The target is a bacterial CdiA-CT RNase A domain-containing protein from Clostridium, and the sequence used here may cover just one domain of it. The site is a patch of strands and loops with helical residues at its margin, offering a mix of hydrophobic, polar and charged side chains. The binder is a 126-residue nanobody (VHH) that meets this patch mainly through CDR3, where all the substitutions below lie. All structures and binding effects described here are model predictions, not experimental findings.

Target sequence: MDEELLQRLASNSKITATSIFTDDIMADFVVNSALKDSGNVTKINNWLSNGEKGNLPISYTGDKIIGRGVQQGSNVVENFKNAKIILKNNGKGGFNILTSYPAK

Starting nanobody: QVQLVESGGGSVQAGGSLRLSCAASGNTSSIKLMGWFRQAPGKEREGVAALNTDSGTTYYADSVKGRFTVSLDNAKNTVYLQMNSLKPEDTALYYCAATNDVDDLRPFNELLYSYWGQGTQVTVSA

Co-folded model of the target and the binder:
């Protein structure tokens, strides 16, 4: 996990930060929890009903460590409890998960 | 929905200056981060500068620090990119983009941005 984070930064100086979930089970839990959150459900429903074609970022906020990340120019890998999930409108009245990652 | 319209592109000699404008219209009160991206021929699009509309915090790519300045006129819902000391390598199609979310760690993550302009061309001759 930490080795992969440092390799990502070393291989691309244009990336300002990188992060990874502790495992796939945690990633699935975080994404599913974000999709059930009432505030996020409202955002998703408005986004779909308005016919917006751009991506929709939604947030997960939690009390437990769900991942780790590091900023470019830092040696310090940090623990994260929160995440962002980015949705893409599928053009058919629904959406796909475009990406998700731990965040501050 | 938000619409973004860029203007101010053009041709200039190296060492010159240009000011790009991006006028936002529609549901602009929801915008939290506005950014400038650019794409040179044969290259991937890259972040140039971004501004958090709530805090005023600005972000710059290393290649433009000290030369470019991003600013916001809230009364006009317009973000500007002042480009000074222009170099031939600044030649690109420049895009304005906006999102209702902020990522201080990844201000140039293109996937975060929900709204994009059509772009304005900047050409810097040697």
């Amino acid at each position: 996990m930490d080795e992969e984070l440092l390799q990502r930064l070393a291989s691309n100086s244009k990336i300002t930060a990188t992060s990874i979930f502790t495992d796939d089970i945690m990633a699935d839990f975080v994404v599913n929890s974000a999709l059930k959150d009432s505030g996020n459900v409202t955002k998703i429903n408005n986004w779909l009903s308005n016919g917006e074609k751009g991506n929709l970022p939604i947030s997960y906020t939690g009390d437990k460590i769900i991942g780790r990340g590091v900023q470019q120019g830092s040696n310090v890998v940090e623990n994260f409890k929160n995440a962002k999930i980015i949705l893409k409108n599928n053009g058919k009245g629904g959406f796909n998960i475009l990406t998700s990652y731990p965040a501050k | 929905q938000v619409q973004l319209v860029e203007s101010g592109g053009g041709s200039v000699q190296a060492g010159g200056s240009l000011r790009l404008s991006c006028a936002a219209s529609g549901n602009t009160s929801s915008i939290k981060l506005m950014g400038w991206f650019r794409q040179a021929p044969g290259k991937e699009r890259e972040g140039v500068a971004a501004l958090n509309t709530d805090s005023g915090t600005t972000y710059y790519a290393d290649s433009v620090k000290g030369r470019f300045t991003v600013s916001l006129d809230n009364a006009k819902n317009t973000v500007y990119l002042q480009m000074n000391s222009l170099k031939p390598e600044d030649t690109a199609l420049y895009y304005c983009a906006a999102t209702n979310d902020v990522d201080d760690l990844r201000p140039f993550n293109e996937l975060l941005y929900s709204y994009w302009g059509q772009g304005t061309q900047v050409t810097v001759s040697a």

Residues are numbered sequentially along each chain, without an antibody numbering scheme. Each mutant is made from the best design so far, initially the starting nanobody, and compared with it.

The first mutant is Asp103→Tyr. In the starting nanobody, Asp103 hydrogen-bonds to the target's Tyr101. The predicted consequence is greatly weakened binding, and the substitution is dropped. The mutant cannot be placed reliably on the target, so its contacts are unknown. A bulky ring is probably a poor stand-in for a small carboxylate that accepts a hydrogen bond.

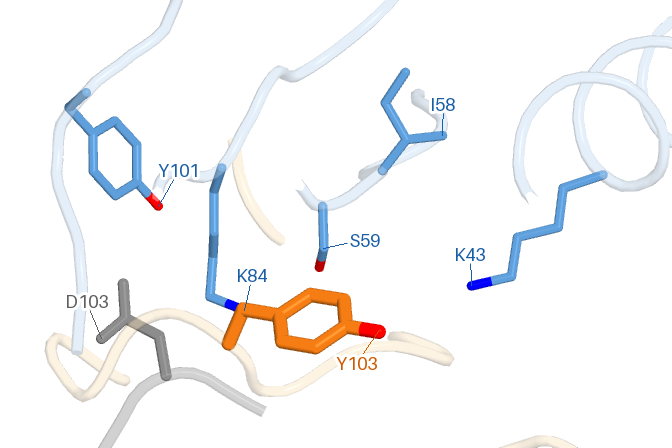
Asp103→Tyr, laid onto the earlier design's pose near target Lys84 and Tyr101, with the old side chain gray, the new one orange and target residues blue. Dashes in these pictures mark polar contacts in a single prediction; the discussion ignores those that don't recur across predictions.

Asn100→Lys/Leu105→Phe/Leu111→Val changes three positions. Asn100 only grazes target Leu56 and Pro57. Leu105 rests against target Ala17, Gln71, Phe80 and Lys104, with a backbone hydrogen bond to Thr16. Leu111 lies on target Ile86 and Leu98, with a backbone bond to Asn55. This mutant is predicted to bind less readily and is set aside. Lys100 gains a salt bridge to target Glu52, and Val111 keeps the old contacts. Phe105 extends to target Gly69 and Val70 but loses the Thr16 bond. That loss may matter, though the three effects cannot be separated.

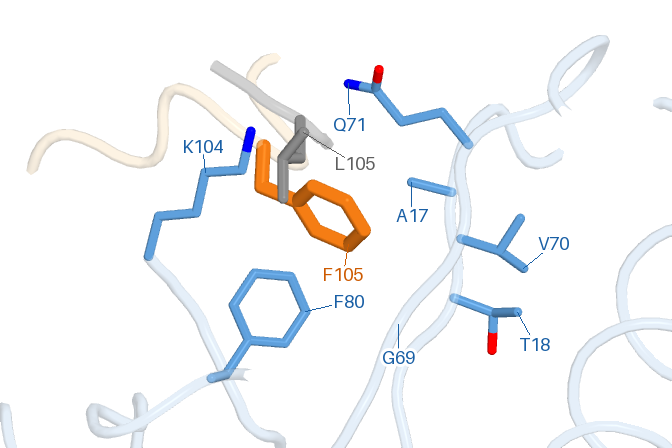
Leu105→Phe among target Ala17, Val70, Gln71, Phe80 and Lys104.

Ser114→Asp replaces a serine that hydrogen-bonds to the backbone of target Asn55. The expectation is that it weakens binding, so the serine stays. Asp114 only brushes the target from Gly54 to Pro57, and the nanobody's Leu111 loses its own backbone bond to Asn55. A hydroxyl can donate a hydrogen bond where a carboxylate cannot, which may be why this stretch loosens.

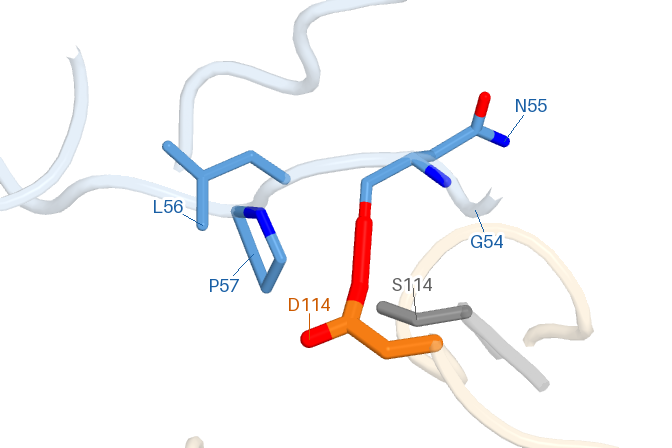
Ser114→Asp beside target Gly54, Asn55, Leu56 and Pro57.

Arg106→Asn shortens a side chain that lies against target Thr18 and Tyr101 and hydrogen-bonds to Ser19 and the backbone of Pro102. The modelled result is weaker binding, and the arginine is retained. Asn106 bonds to target Thr16 and Ala17 instead, while the nanobody's Leu111 slips off target Ile86. Asparagine seems too short to reach Tyr101, and its new bonds apparently do not compensate.

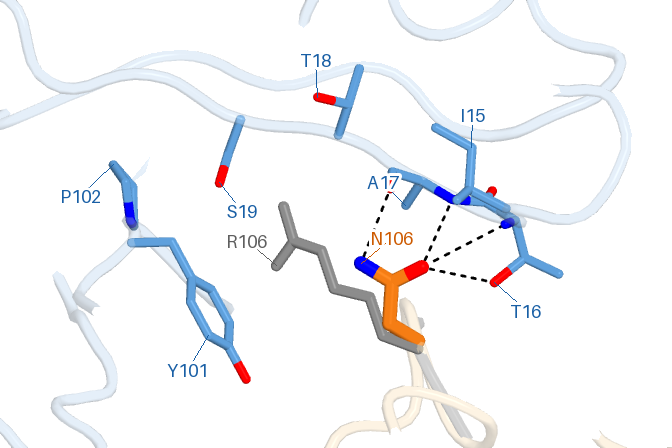
Arg106→Asn near target Thr16, Ala17, Thr18, Ser19 and Tyr101.

Asn100→Ile/Leu111→Gln/Ser114→His alters the light contact with target Leu56 and Pro57, the leucine on Ile86 and Leu98, and the serine bonded to Asn55. The nanobody is now predicted to bind far less readily, and none of the three is kept. No dependable binding arrangement emerges. Losing the hydroxyl of Ser114 could contribute, as with aspartate, but no single substitution can be blamed.

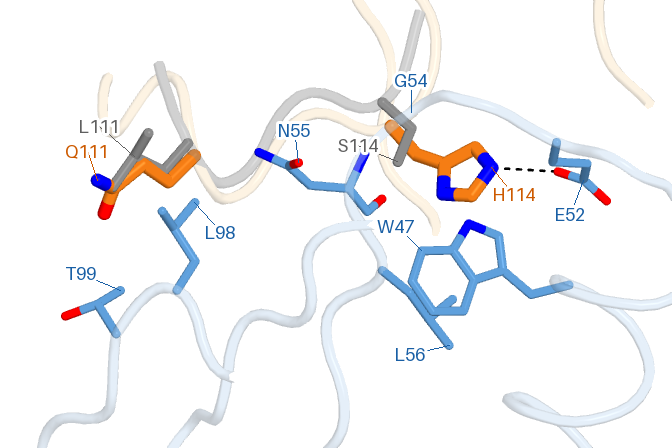
Ser114→His and Leu111→Gln near target Glu52, Asn55, Leu56 and Leu98.

Leu111→Asn puts a small amide in place of the leucine that touches target Ile86 and Leu98 and bonds through its backbone to Asn55. Modelling suggests that this strengthens binding, and the mutant becomes the best design so far. Asn111 keeps the Asn55 bond and the Leu98 contact but no longer reaches Ile86. With no new contact, the gain is not readily explained, although it shows that the model does not require a hydrophobic side chain here.

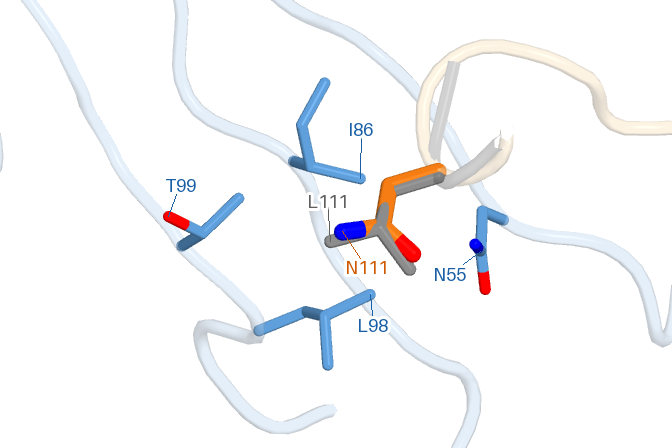
Leu111→Asn beside target Asn55, Ile86, Leu98 and Thr99.

Asp103→Leu is made with Asn111 in place, where the aspartate leans on target Lys84 as well as bonding to Tyr101. The computed consequence is a large loss of binding, and Asp103 stays. The model finds no convincing placement for the mutant. Leucine resembles aspartate in shape but has neither charge nor hydrogen-bonding groups, so polarity is likely to matter here as well as size.

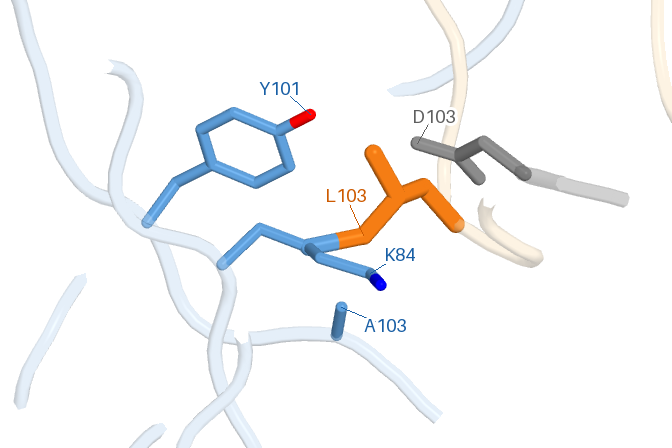
Asp103→Leu near target Lys84, Tyr101 and Ala103.

Asp103→Asn/Arg106→Val/Asn109→Leu changes residues that all touch target Tyr101. Asp103 and Asn109 hydrogen-bond to it, while Arg106 lies against it and Thr18 and bonds to Ser19. This mutant is expected to bind far less readily and is discarded. Its position on the target is uncertain. Disturbing so much around one tyrosine is a plausible cause, but it leaves open whether Asn103 alone would be tolerated.

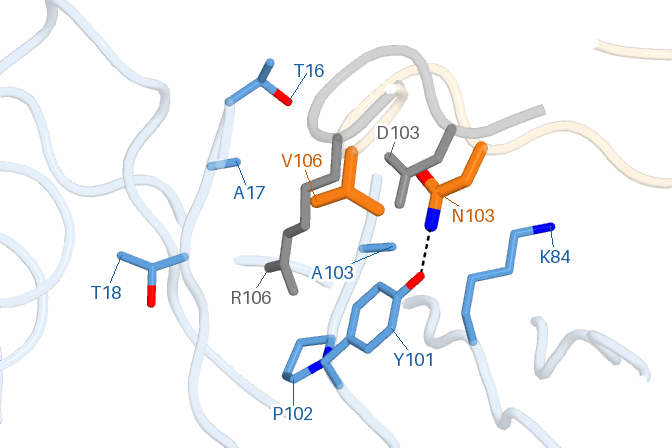
Arg106→Val and Asp103→Asn near target Thr18, Lys84 and Tyr101.

Val102→Ile/Asp103→Glu/Arg106→Lys makes three conservative substitutions. Val102 bonds through its backbone to target Lys84, Asp103 touches Lys84 and Tyr101, and Arg106 spans Thr18, Ser19 and Tyr101. The prediction is that binding weakens sharply, so the best design so far stands. No trustworthy complex results. Every charge is preserved, which suggests that side-chain length and shape matter somewhere in this group.

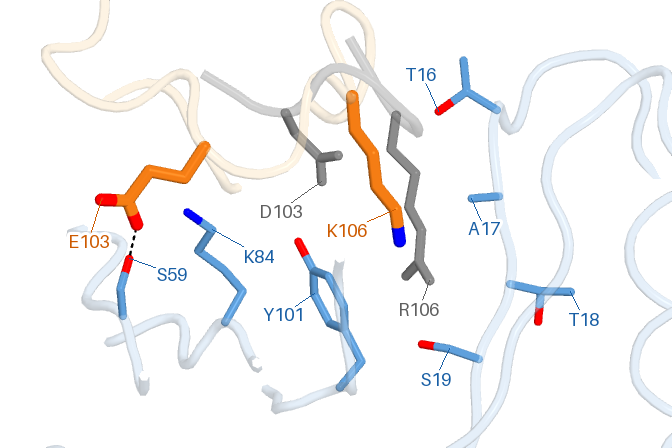
Arg106→Lys and Asp103→Glu near target Thr18, Ser19, Lys84 and Tyr101.

Asp103→Val/Arg106→Lys/Tyr115→His again replaces the aspartate and arginine around target Tyr101, along with a tyrosine that hydrogen-bonds to target Glu52. The predicted effect is much weaker binding, and the set is dropped. Here too the model cannot settle on a placement. Valine cannot make the side-chain bond that Asp103 does, which might be enough, though the other substitutions may add to the loss.

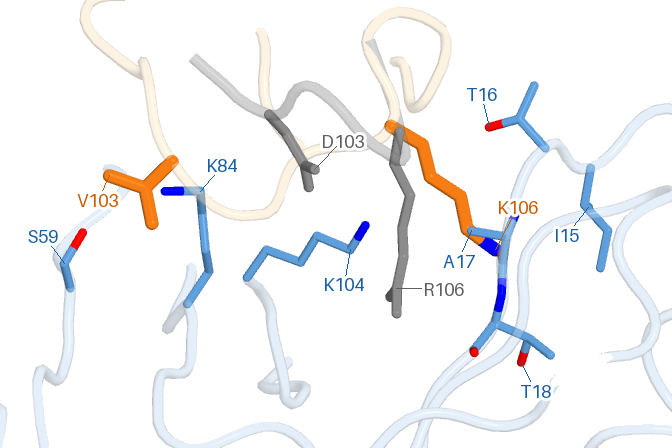
Asp103→Val and Arg106→Lys, laid onto the earlier design's pose near target Thr16, Thr18 and Lys84.

Val102→Trp/Leu105→Gln/Arg106→Leu acts on the valine bonded to target Lys84, the leucine that meets Thr16, Gln71, Phe80 and Lys104, and the arginine on Thr18, Ser19 and Tyr101. As modelled, the nanobody binds far less readily, and these substitutions are not kept. Trp102 has no stable contact, Gln105 moves to target Ala103 and the Lys104 backbone, and Leu106 touches only Ala17. The nanobody's Asp101 and Asp103 gain salt bridges to target Lys43 and Lys84 respectively, but Asp103 loses its bond to Tyr101. The loop appears to shift, giving up more than the new charge pairs return.

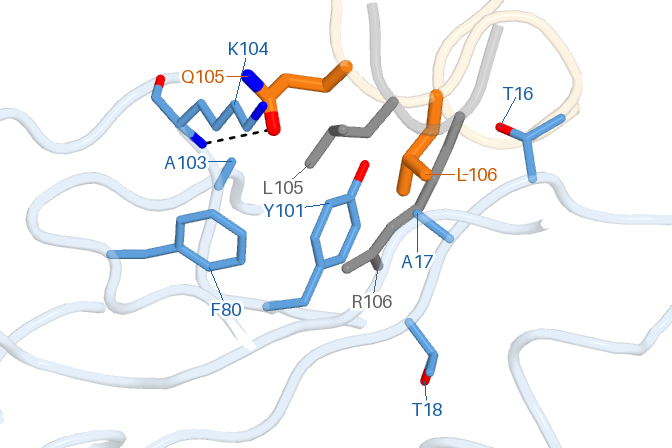
Arg106→Leu and Leu105→Gln near target Ala17, Tyr101, Ala103 and Lys104.

Asp101→Gly removes a nanobody side chain that sits against target Pro57 and Lys84 and forms a salt bridge with that lysine. This is expected to weaken binding greatly, and the aspartate is retained. Gly101 keeps only a faint contact with Pro57. The lost salt bridge is the likely cause, perhaps along with the flexibility that glycine adds to the loop.

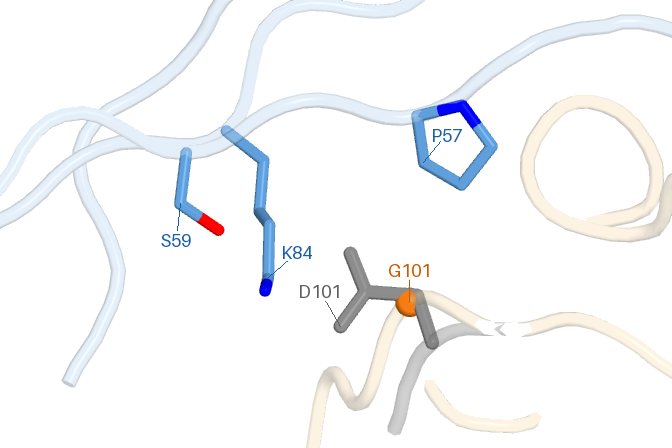
Asp101→Gly beside target Pro57, Ser59 and Lys84.

Leu112→Gln makes a polar residue of the leucine resting on target Pro57. The computed result is greatly weakened binding, so the leucine stays. Gln112 merely skims target Pro57, Lys84 and Ile86. The nanobody's Arg106 leaves target Thr18, and although Asp101 picks up target Lys43 and Ser59, this does not offset the loss. The nonpolar proline ring probably needs a hydrophobic partner.

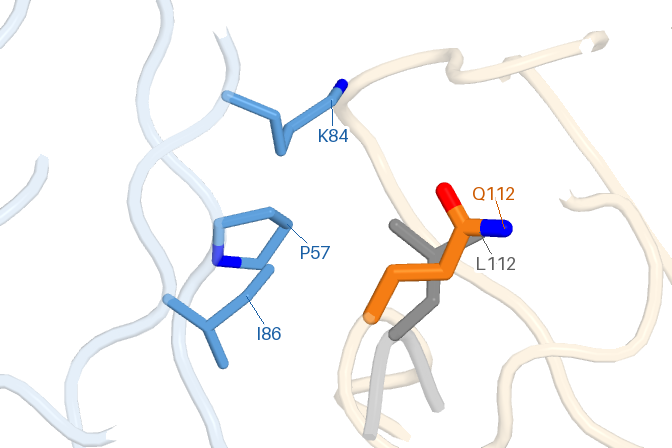
Leu112→Gln near target Pro57, Lys84 and Ile86.

Arg106→Tyr puts an aromatic ring where the arginine meets target Thr18, Ser19 and Tyr101. The mutant is predicted to bind far less readily and is set aside. Yet Tyr106 lies against target Ala17, Thr18 and Tyr101 and hydrogen-bonds to Ser19 and the nearby backbone. These contacts look reasonable and do not account for the drop.

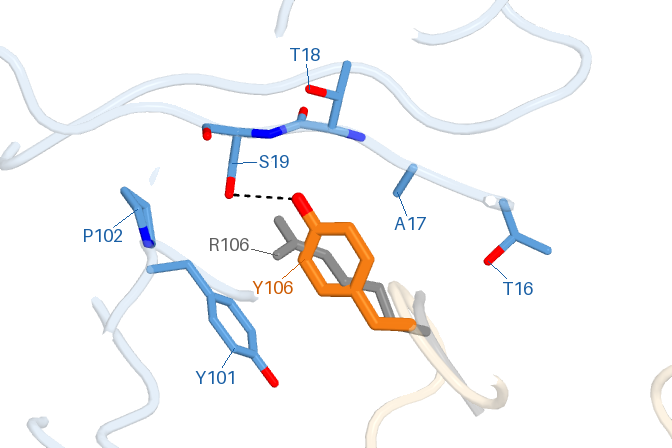
Arg106→Tyr among target Ala17, Thr18, Ser19 and Tyr101.

Asp101→Glu/Leu105→Ser/Arg106→Phe changes the acid at target Pro57 and Lys84, the leucine at Thr16, Gln71, Phe80 and Lys104, and the arginine at Thr18, Ser19 and Tyr101. The model indicates that this strengthens binding, and the mutant becomes the best design so far. Glu101 keeps the old contacts and adds a salt bridge to target Lys43 and a hydrogen bond to Ser59. Ser105 bonds to target Gln71 and the backbones of Gln72 and Lys104. Phe106 settles among target Ala17, Thr18, Ser19, Val70, Gln71, Phe80, Tyr101 and Ala103. The nanobody's Pro107 and Phe108 now reach target Gln72, and Asn111 touches Ile86. The small serine may free room for the ring near Phe80, which would fit the poor showing of Tyr106 beside Leu105, but none of the three can be credited alone.

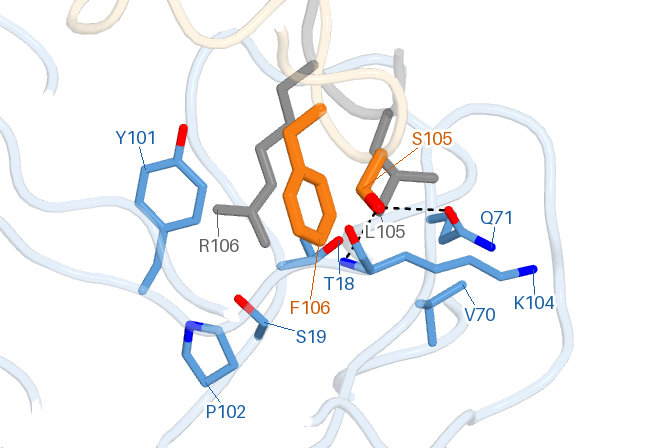
Arg106→Phe and Leu105→Ser among target Thr18, Val70, Gln71, Tyr101 and Lys104.

Leu112→Arg, made in this new background, puts a long, charged side chain where leucine covers target Pro57. The predicted consequence is much weaker binding, and Leu112 is kept. Arg112 only grazes target Pro57, Ile86 and Tyr101. Elsewhere in the nanobody, Glu101 loses its salt bridge to target Lys43, Val102 its bond to Lys84, and Asp103 its bond to Tyr101. Together with the glutamine result, this suggests that the leucine helps seat the rest of the loop.

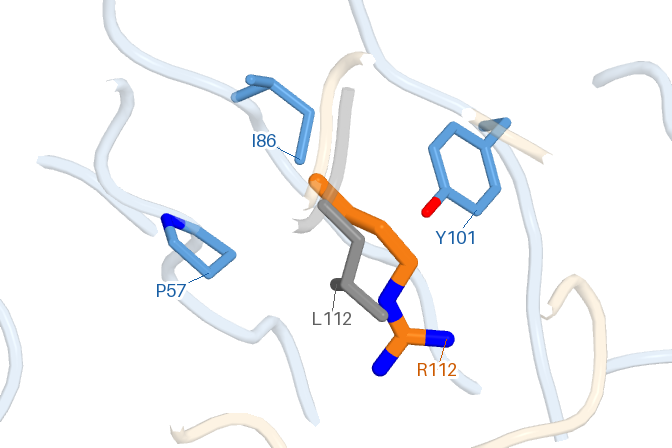
Leu112→Arg near target Pro57, Ile86 and Tyr101.

Tyr115→Arg replaces a tyrosine that both lies against target Glu52 and hydrogen-bonds to it. The nanobody is now expected to bind far less readily, so the tyrosine stays. Arginine could in principle pair with the glutamate, but no reliable complex is found. The ring may provide a fit, or support for the loop, that an opposite charge cannot replace.

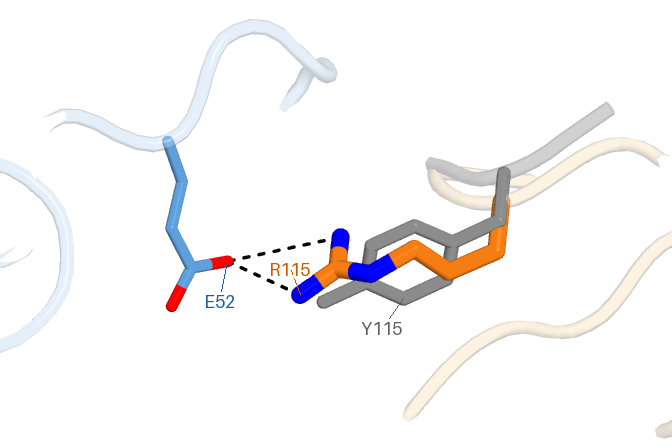
Tyr115→Arg beside target Glu52.

The best design overall carries Asp101→Glu/Leu105→Ser/Arg106→Phe/Leu111→Asn. It is predicted to bind far better than the starting nanobody, and its interface is modelled with confidence.

Final nanobody: QVQLVESGGGSVQAGGSLRLSCAASGNTSSIKLMGWFRQAPGKEREGVAALNTDSGTTYYADSVKGRFTVSLDNAKNTVYLQMNSLKPEDTALYYCAATNEVDDSFPFNENLYSYWGQGTQVTVSA

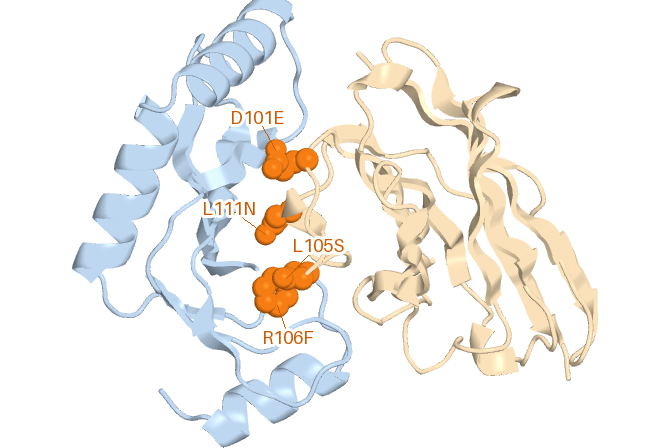
The whole final complex, with the target pale blue, the nanobody pale orange and the side chains that differ from the start as orange spheres.

For this target, the predictions favor a CDR3 with an acid at position 101 facing the target's Lys84 and Lys43, and an aspartate at 103 bonded to the target's Tyr101. The nanobody's Val102 and Asn109 support this region, though neither is tested alone. Glutamate at 101 is favored as part of a set with a small polar serine at 105 and a phenylalanine at 106, whose ring sits between target Val70, Phe80 and Tyr101. Further along the loop, the predictions favor asparagine at 111 by target Asn55 and Leu98, hydrophobic leucine at 112 on Pro57, a serine hydroxyl at 114 for the Asn55 backbone, and tyrosine at 115 against Glu52.

They argue against replacing Asp103, removing the acid at 101, putting polar or charged residues at 112, and introducing aspartate at 114 or arginine at 115. Asparagine or tyrosine as a lone change at 106 is also disfavored. Extra salt bridges and hydrogen bonds are not enough in themselves, since several mutants gain them and are still predicted to bind less well.